How does an antibody grip a surface made mostly of charges? This site on methylated-DNA--[protein]-cysteine S-methyltransferase from Methanosarcinaceae mixes acidic and basic side chains with a few hydrophobic ones, and burying a charge costs water that a binder must somehow replace. Every structure and outcome here is computed, not measured.

Target: MSTVRIDLLCQDFVKYISGRKRDFSEYDLDLSHLTEFEQMVLNETREIPYGETITYSELAKRIKKPRASQAVGKVLSKNPYPIVIPCHRVVSKSGLGGFGGGFNPQKLEEKKKLIELEKNYKKDKI

Starting antibody Fv: VH: QVQLVQSGAEVKKPGASVKVSCKAFGYNFTKHYIHWVRQAPGQGLEWVGWINPKFGLDRYAQKFQGRVTMTRDTSISTAYMELSRLRSDDTAVYYCARIVKRYGLRDVSWGQGTMVTVSS VL: DIQMTQSPSSVSASVGDRVTIACQASQYIHYKLNWYQQRPGKAPQLLIYAADRLRSGVPSRFSGSGSGTDFTLTINSLQPEDFATYYCQQKNSYPFTFGGGTKLEIK

Here is the predicted structure of the unmutated complex.
Amino acid sequence: MSTVRIDLLCQDFVKYISGRKRDFSEYDLDLSHLTEFEQMVLNETREIPYGETITYSELAKRIKKPRASQAVGKVLSKNPYPIVIPCHRVVSKSGLGGFGGGFNPQKLEEKKKLIELEKNYKKDKI
Amino acid sequence: QVQLVQSGAEVKKPGASVKVSCKAFGYNFTKHYIHWVRQAPGQGLEWVGWINPKFGLDRYAQKFQGRVTMTRDTSISTAYMELSRLRSDDTAVYYCARIVKRYGLRDVSWGQGTMVTVSS
Amino acid sequence: DIQMTQSPSSVSASVGDRVTIACQASQYIHYKLNWYQQRPGKAPQLLIYAADRLRSGVPSRFSGSGSGTDFTLTINSLQPEDFATYYCQQKNSYPFTFGGGTKLEIK
């Protein structure tokens, strides 16, 4: 069971990097060691469609904590499953926001590349 | 066997509210979203919204925002949909549906439907 | 909202016929399209998800195709139990809108 899932996940990562659309929301993730708030943030992030983005404040609103956008950002900066939990799809109103636990230029460029990868796939025929 | 059993038919007057229940059997209630879909007599299907039973988080179609509330009681594995300020065009069969979303496997399990009639 | 347009709205056919039902989205939805069958007086049942993947237990005479905005459900060699109404539904963007339905009637 777990070996088959690992093989499928690796295949999906390869396809994703190549610019193919993949839906990682079907993979079961064990988030039980996280707080309820952290679990809500990460699970709601998994609902953001491929090729779309939302703001930190909109995500906070969706989990019924509309004043918690900064706390949402902190949870996403510690995301244990990048790409599978698509934190790169959450952006600030004025720009990309953070990625990978910070705002350094290299990590922000990676976030931009992931957003553009998904945006360009959205324009291609399957 | 997965089964969703809904509350019985309701007859309501315009302006009233209705609360439809959907009791789940045969699976871990908090593992899967419950969607609500309605169908007016002789008409097509219309998505109303969903609830995440684990956290009580919800999403509604914009046309129902402000009139619909989806809740759940995890202790009795039951989801609820309440629709307020009823109008005659809210007359429909209301279905709950469990969506299974696993890699390589998708399924939808439906309740039997609840007829809500809004008449003066 | 993404509008889903089904055609035809109804079709008459005989047992053994091949029937094709079209569904068009007003915006690009990738492959995020489901097909449902609804028999009179019953809840809908999932036939096809992700445009072309059969739900477990659905007969192989059903097939789906398409991506982007144009999708097709095909039923090969109609059986008596296939006379029902068919709906497409997009699952790309909220709200998850359905097509208007195609009623398949016995000729």

Numbering is sequential along each chain. Binder residues are marked VH or VL; unmarked residues are the target's. The parent sequence is the best design so far.

## Step 1: VH 101 and 103

VH K101 hydrogen-bonds to S25 and touches E26, while VH Y103 rests against L8, D12 and Y27. Is complex formation favoured or disfavoured by VH K101R with VH Y103N?

Prediction: Disfavoured. The variant has no reliable placement on the target. Losing the aromatic ring may cost packing, but the substitutions cannot be judged separately.

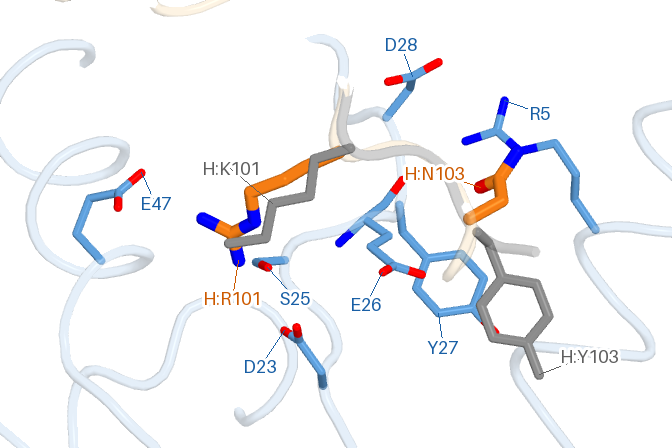
VH K101R and VH Y103N overlaid on the parent's pose near S25, E26 and Y27, with old side chains gray, new ones orange and target residues blue. Throughout, dashed lines are the polar contacts of just the one model drawn; the discussion ignores those that don't recur across predictions.

## Step 2: VH 103 and VL 94

VH Y103 still lies against L8, D12 and Y27; VL Y94 grazes E47. Good or bad for binding: VH Y103R with VL Y94R?

Prediction: Good, and both enter the parent sequence. VH R103 forms a salt bridge with D12 and stays against Y27, while VL R94 finds no lasting partner. The charge pair is a plausible, though unisolated, cause.

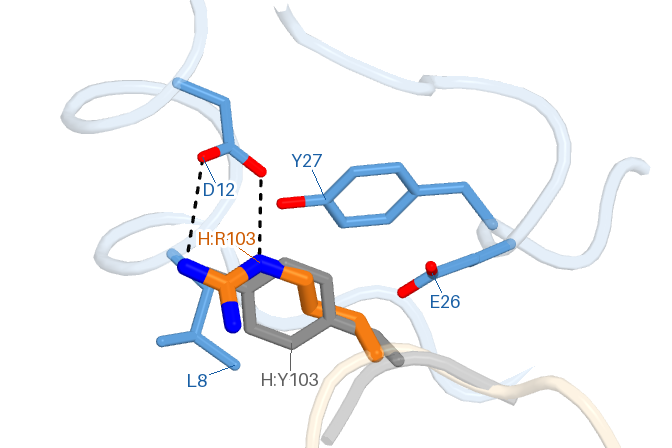
VH Y103R beside L8, D12, E26 and Y27.

## Step 3: VH 55

In CDR-H2, VH F55 lies on the helical residues E36, Q39, M40 and N43. What does VH F55Y do to binding?

Prediction: It impairs binding. No dependable pose emerges. The only addition is a hydroxyl, which perhaps lacks room or a partner against the helix.

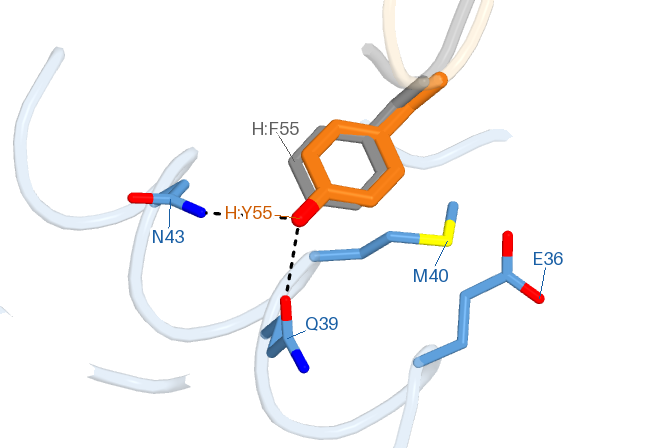
VH F55Y beside E36, Q39, M40 and N43.

## Step 4: VL 30

VL H30, in CDR-L1, hydrogen-bonds to K21. Does VL H30V damage binding?

Prediction: It doesn't; binding improves, and valine is kept. It packs against K21, while VL Y28 gains a backbone hydrogen bond with K21 and packing against K21 and Y121. The smaller side chain may let the loop settle closer.

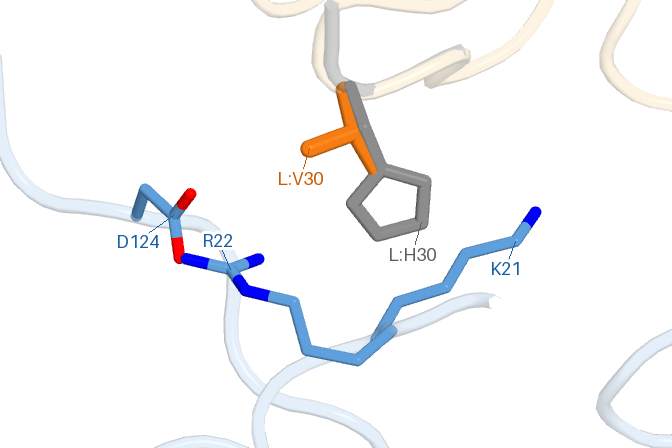
VL H30V near K21, R22 and D124, with the old binder overlaid on the new pose.

## Step 5: VL 31

VL Y31 has no consistent target contact in the parent sequence. Is VL Y31F affinity-enhancing, affinity-reducing or affinity-neutral?

Prediction: Strongly affinity-reducing. Phenylalanine only brushes K21, and VL Y28 loses its backbone hydrogen bond there. The hydroxyl may support the loop's shape, but the contacts hardly explain so large a drop.

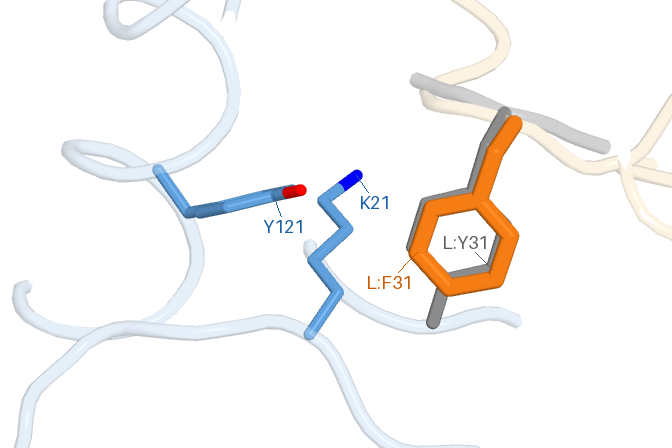
VL Y31F near K21 and Y121, with the old binder overlaid on the new pose.

## Step 6: VH 101 and VL 91

VH K101 now only skims S25, E26 and E47, and VL K91 has no steady partner. After VH K101R with VL K91Y, how well does the antibody bind?

Prediction: Probably far better than before; both are carried forward. VH R101 hydrogen-bonds to the S25 backbone and forms a salt bridge with E47, while VL Y91 grazes E26. VH Y33, VH F55 and VH L57 gain packing along the helix. Arginine's broad guanidinium may tie loop and helix together, though either substitution could contribute.

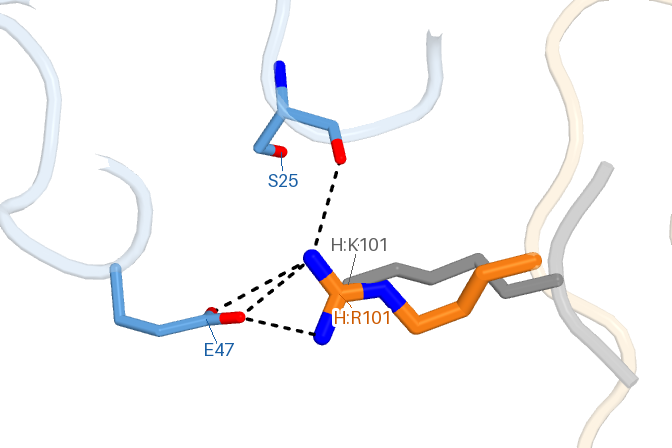
VH K101R with S25 and E47.

## Step 7: VH 55

VH F55 covers E36, Q39, M40 and N43. Does VH F55P favour or disfavour complex formation?

Prediction: It strongly disfavours it. The complex cannot be modelled with confidence. Proline removes the aromatic face and constrains the backbone, and either could unseat CDR-H2.

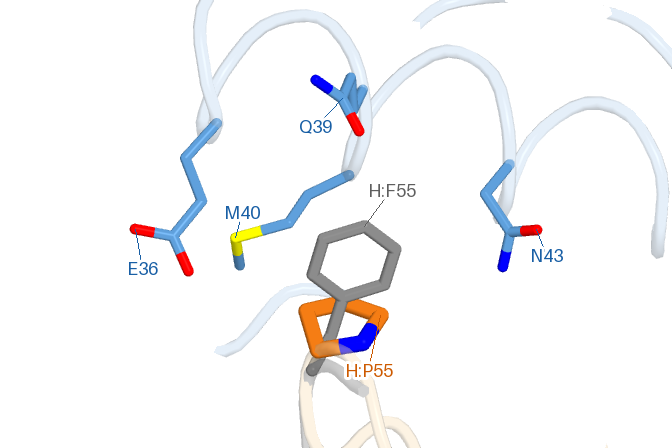
VH F55P overlaid on the parent's pose beside E36, Q39, M40 and N43.

## Step 8: VH 55 and VL 92

VH F55 holds the same helical patch, and VL N92 just reaches K21. Is VH F55V with VL N92W good or bad for binding?

Prediction: Very bad. The binding pose is uncertain. Valine is probably too short to replace the ring, although the bulky tryptophan may also interfere.

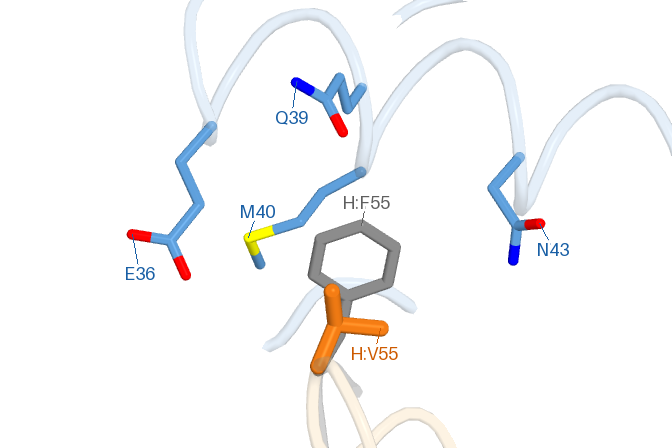
VH F55V overlaid on the parent's pose beside E36, Q39, M40 and N43.

## Step 9: VH 59 and 103

VH R59 leans on R62 despite their like charges. VH R103 pairs with D12, touches L8, E26 and Y27, and shares a backbone hydrogen bond with E26. What does VH R59K with VH R103K do to binding?

Prediction: It impairs binding. VH K103 retains all those contacts, whereas VH K59 loses its packing yet stays near the charge of R62. Arginines can stack their flat ends as lysine cannot, which may explain the loss, though neither substitution is tested alone.

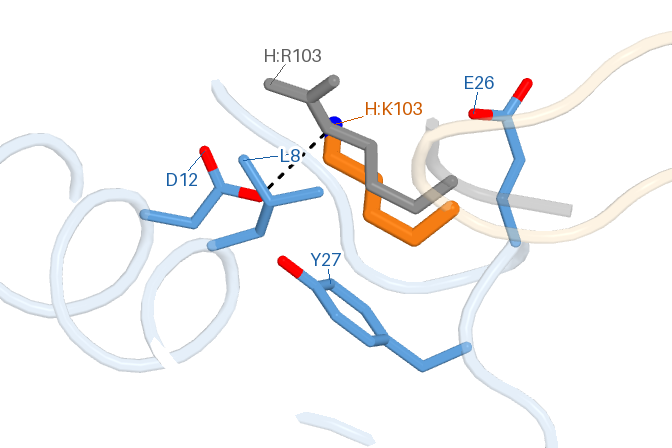
VH R103K beside L8, D12, E26 and Y27.

## Step 10: VH 33 and 55

VH Y33, in CDR-H1, hydrogen-bonds to N43 and E47, next to the patch under VH F55. Does VH Y33R with VH F55I damage binding?

Prediction: It does; binding suffers greatly. No trustworthy arrangement is found. Removing both rings probably strips too much packing from the helix.

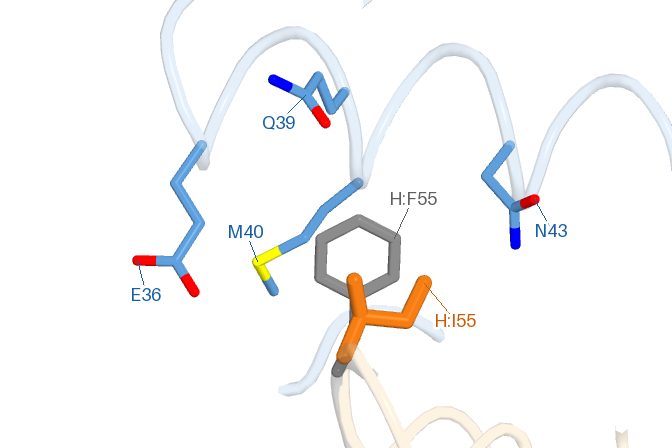
VH F55I overlaid on the parent's pose beside E36, Q39, M40 and N43.

## Step 11: VL 30

VL V30 sits against K21. Does VL V30Y count as affinity-enhancing, affinity-reducing or affinity-neutral?

Prediction: Sharply affinity-reducing. Tyrosine hydrogen-bonds to the K21 backbone and touches K21, R22 and D124. However, VL Y28 loses its backbone bond to K21, VH Y33 its packing on E47, and VH L57 its packing on E44. The larger ring may buy local contacts by shifting the whole antibody.

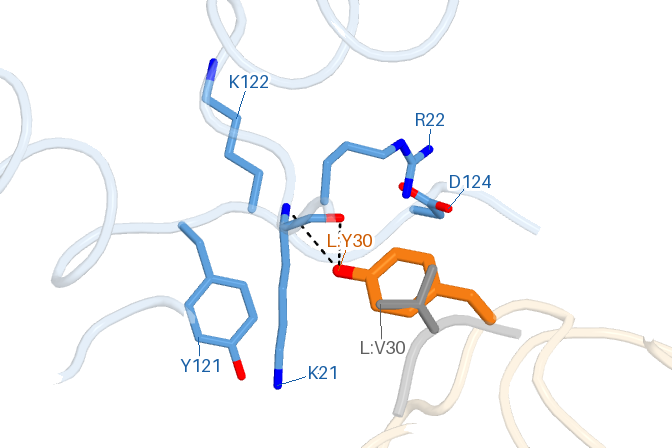
VL V30Y among K21, R22, Y121, K122 and D124.

## Step 12: VH 57 and 103

VH L57 nestles among M40, E44, I63 and K64, while VH R103 reaches past Y27 to D12. How well does the antibody bind after VH L57F with VH R103A?

Prediction: Probably far less well than before. There is no convincing pose to inspect. Alanine cannot make the salt bridge, and phenylalanine may crowd the leucine's niche.

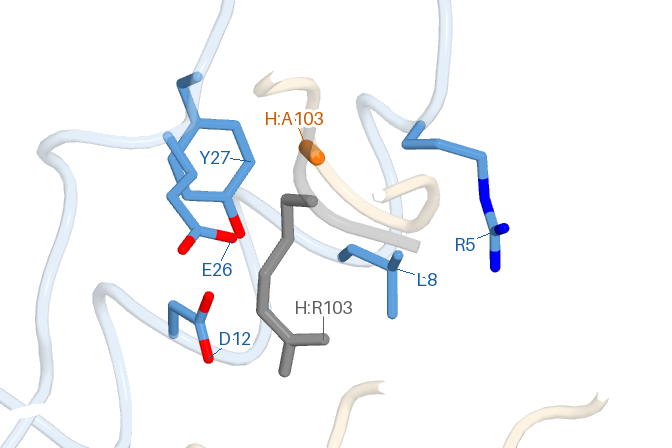
VH R103A near L8, D12, E26 and Y27.

## Step 13: VH 105 and VL 92

VH L105 makes no persistent contact, and VL N92, in CDR-L3, brushes K21. Is complex formation favoured or disfavoured by VH L105K with VL N92E?

Prediction: Favoured, and both join the parent sequence. VL E92 forms a salt bridge with K21, while VH K105 stays unengaged. Elsewhere, VH R101 gains packing on E26, VL Y28 loses its backbone bond to K21, and a like-charge approach of VL R94 to R62 gives way to one of VL R53 to R5. The salt bridge seems the likeliest benefit, without being isolated.

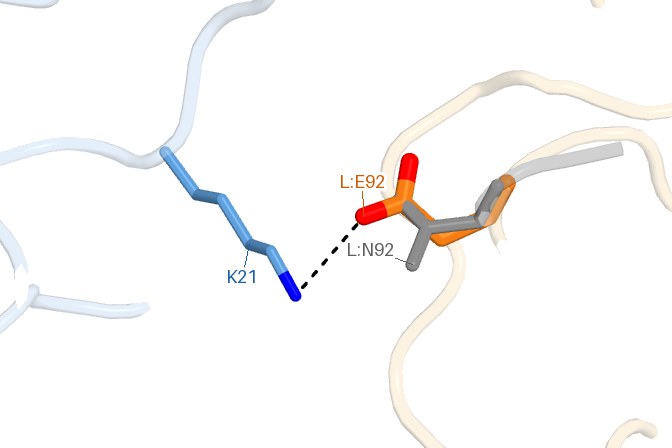
VL N92E with K21.

## Step 14: VH 58 and VL 31

VH D58 pairs with K64, and VL Y31 now skims R22. Good or bad for binding: VH D58E with VL Y31E?

Prediction: Neither, so the parent sequence stands. VH E58 keeps the salt bridge, VL E31 has no stable contact, and VL R53 is no longer close to R5. Either acid appears to suit K64. Why VL 31 accepts glutamate here but not phenylalanine earlier is unexplained.

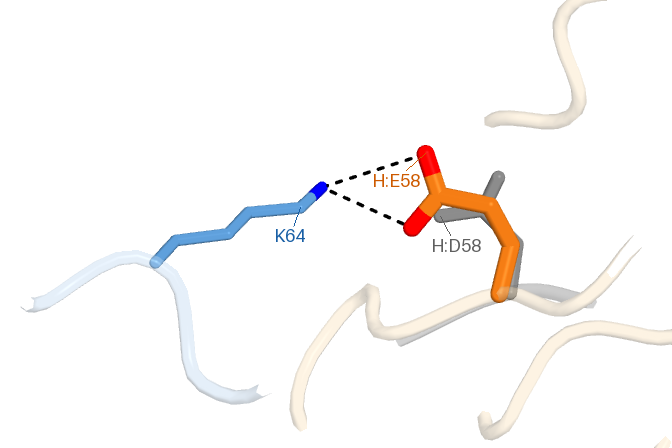
VH D58E with K64.

## Step 15: VH 103 and VL 32

VH R103 forms a salt bridge with D12, as VL K32 does with D23. What does VH R103W with VL K32N do to binding?

Prediction: It severely impairs binding. Tryptophan lies against R5 and Y27 and keeps the backbone bond to E26, while asparagine scarcely reaches D23. Losing both salt bridges is the likely cause, along with reduced packing by VH Y33 and VH L57.

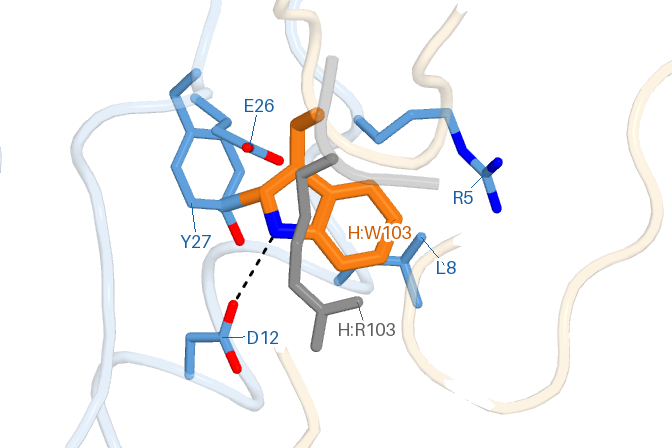
VH R103W near R5, L8, D12, E26 and Y27.

## What the target wants

The best design comes from step 13 and is predicted to bind far better than the start. It carries VH K101R, VH Y103R, VH L105K, VL H30V, VL K91Y, VL N92E and VL Y94R.

Final design: VH: QVQLVQSGAEVKKPGASVKVSCKAFGYNFTKHYIHWVRQAPGQGLEWVGWINPKFGLDRYAQKFQGRVTMTRDTSISTAYMELSRLRSDDTAVYYCARIVRRRGKRDVSWGQGTMVTVSS VL: DIQMTQSPSSVSASVGDRVTIACQASQYIVYKLNWYQQRPGKAPQLLIYAADRLRSGVPSRFSGSGSGTDFTLTINSLQPEDFATYYCQQYESRPFTFGGGTKLEIK

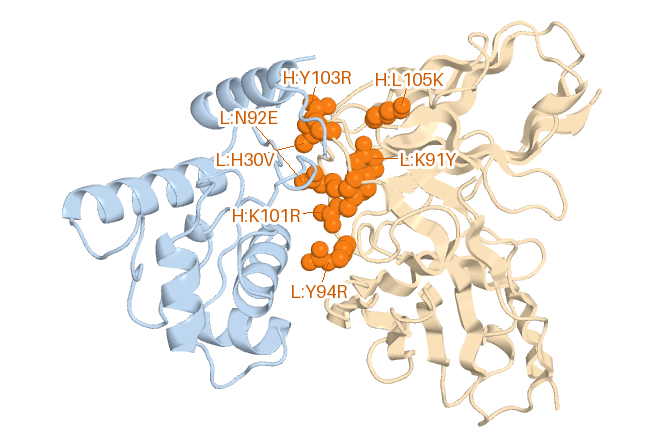
The final complex, with the target pale blue, the binder pale orange and side chains that differ from the start as orange spheres.

The predictions favour an arginine-rich CDR-H3 facing the acids: VH R101 with E47, VH R102 with D28, VH R103 with D12 and VH R106 with E26. VL K32 and VL R94 add positive partners for D23 and E47, while the target's K21 and K64 take acids at VL 92 and VH 58.

On the helices, they favour keeping VH Y33, VH F55 and VH L57 for packing, with VH R59 pairing with E44. Near K21, they favour a compact valine at VL 30 beside the aromatic VL Y28.

They argue against replacing VH F55, against tyrosine at VL 30 or phenylalanine at VL 31, and against giving up the salt bridges to D12 and D23. Preferences drawn from paired substitutions are the less certain ones.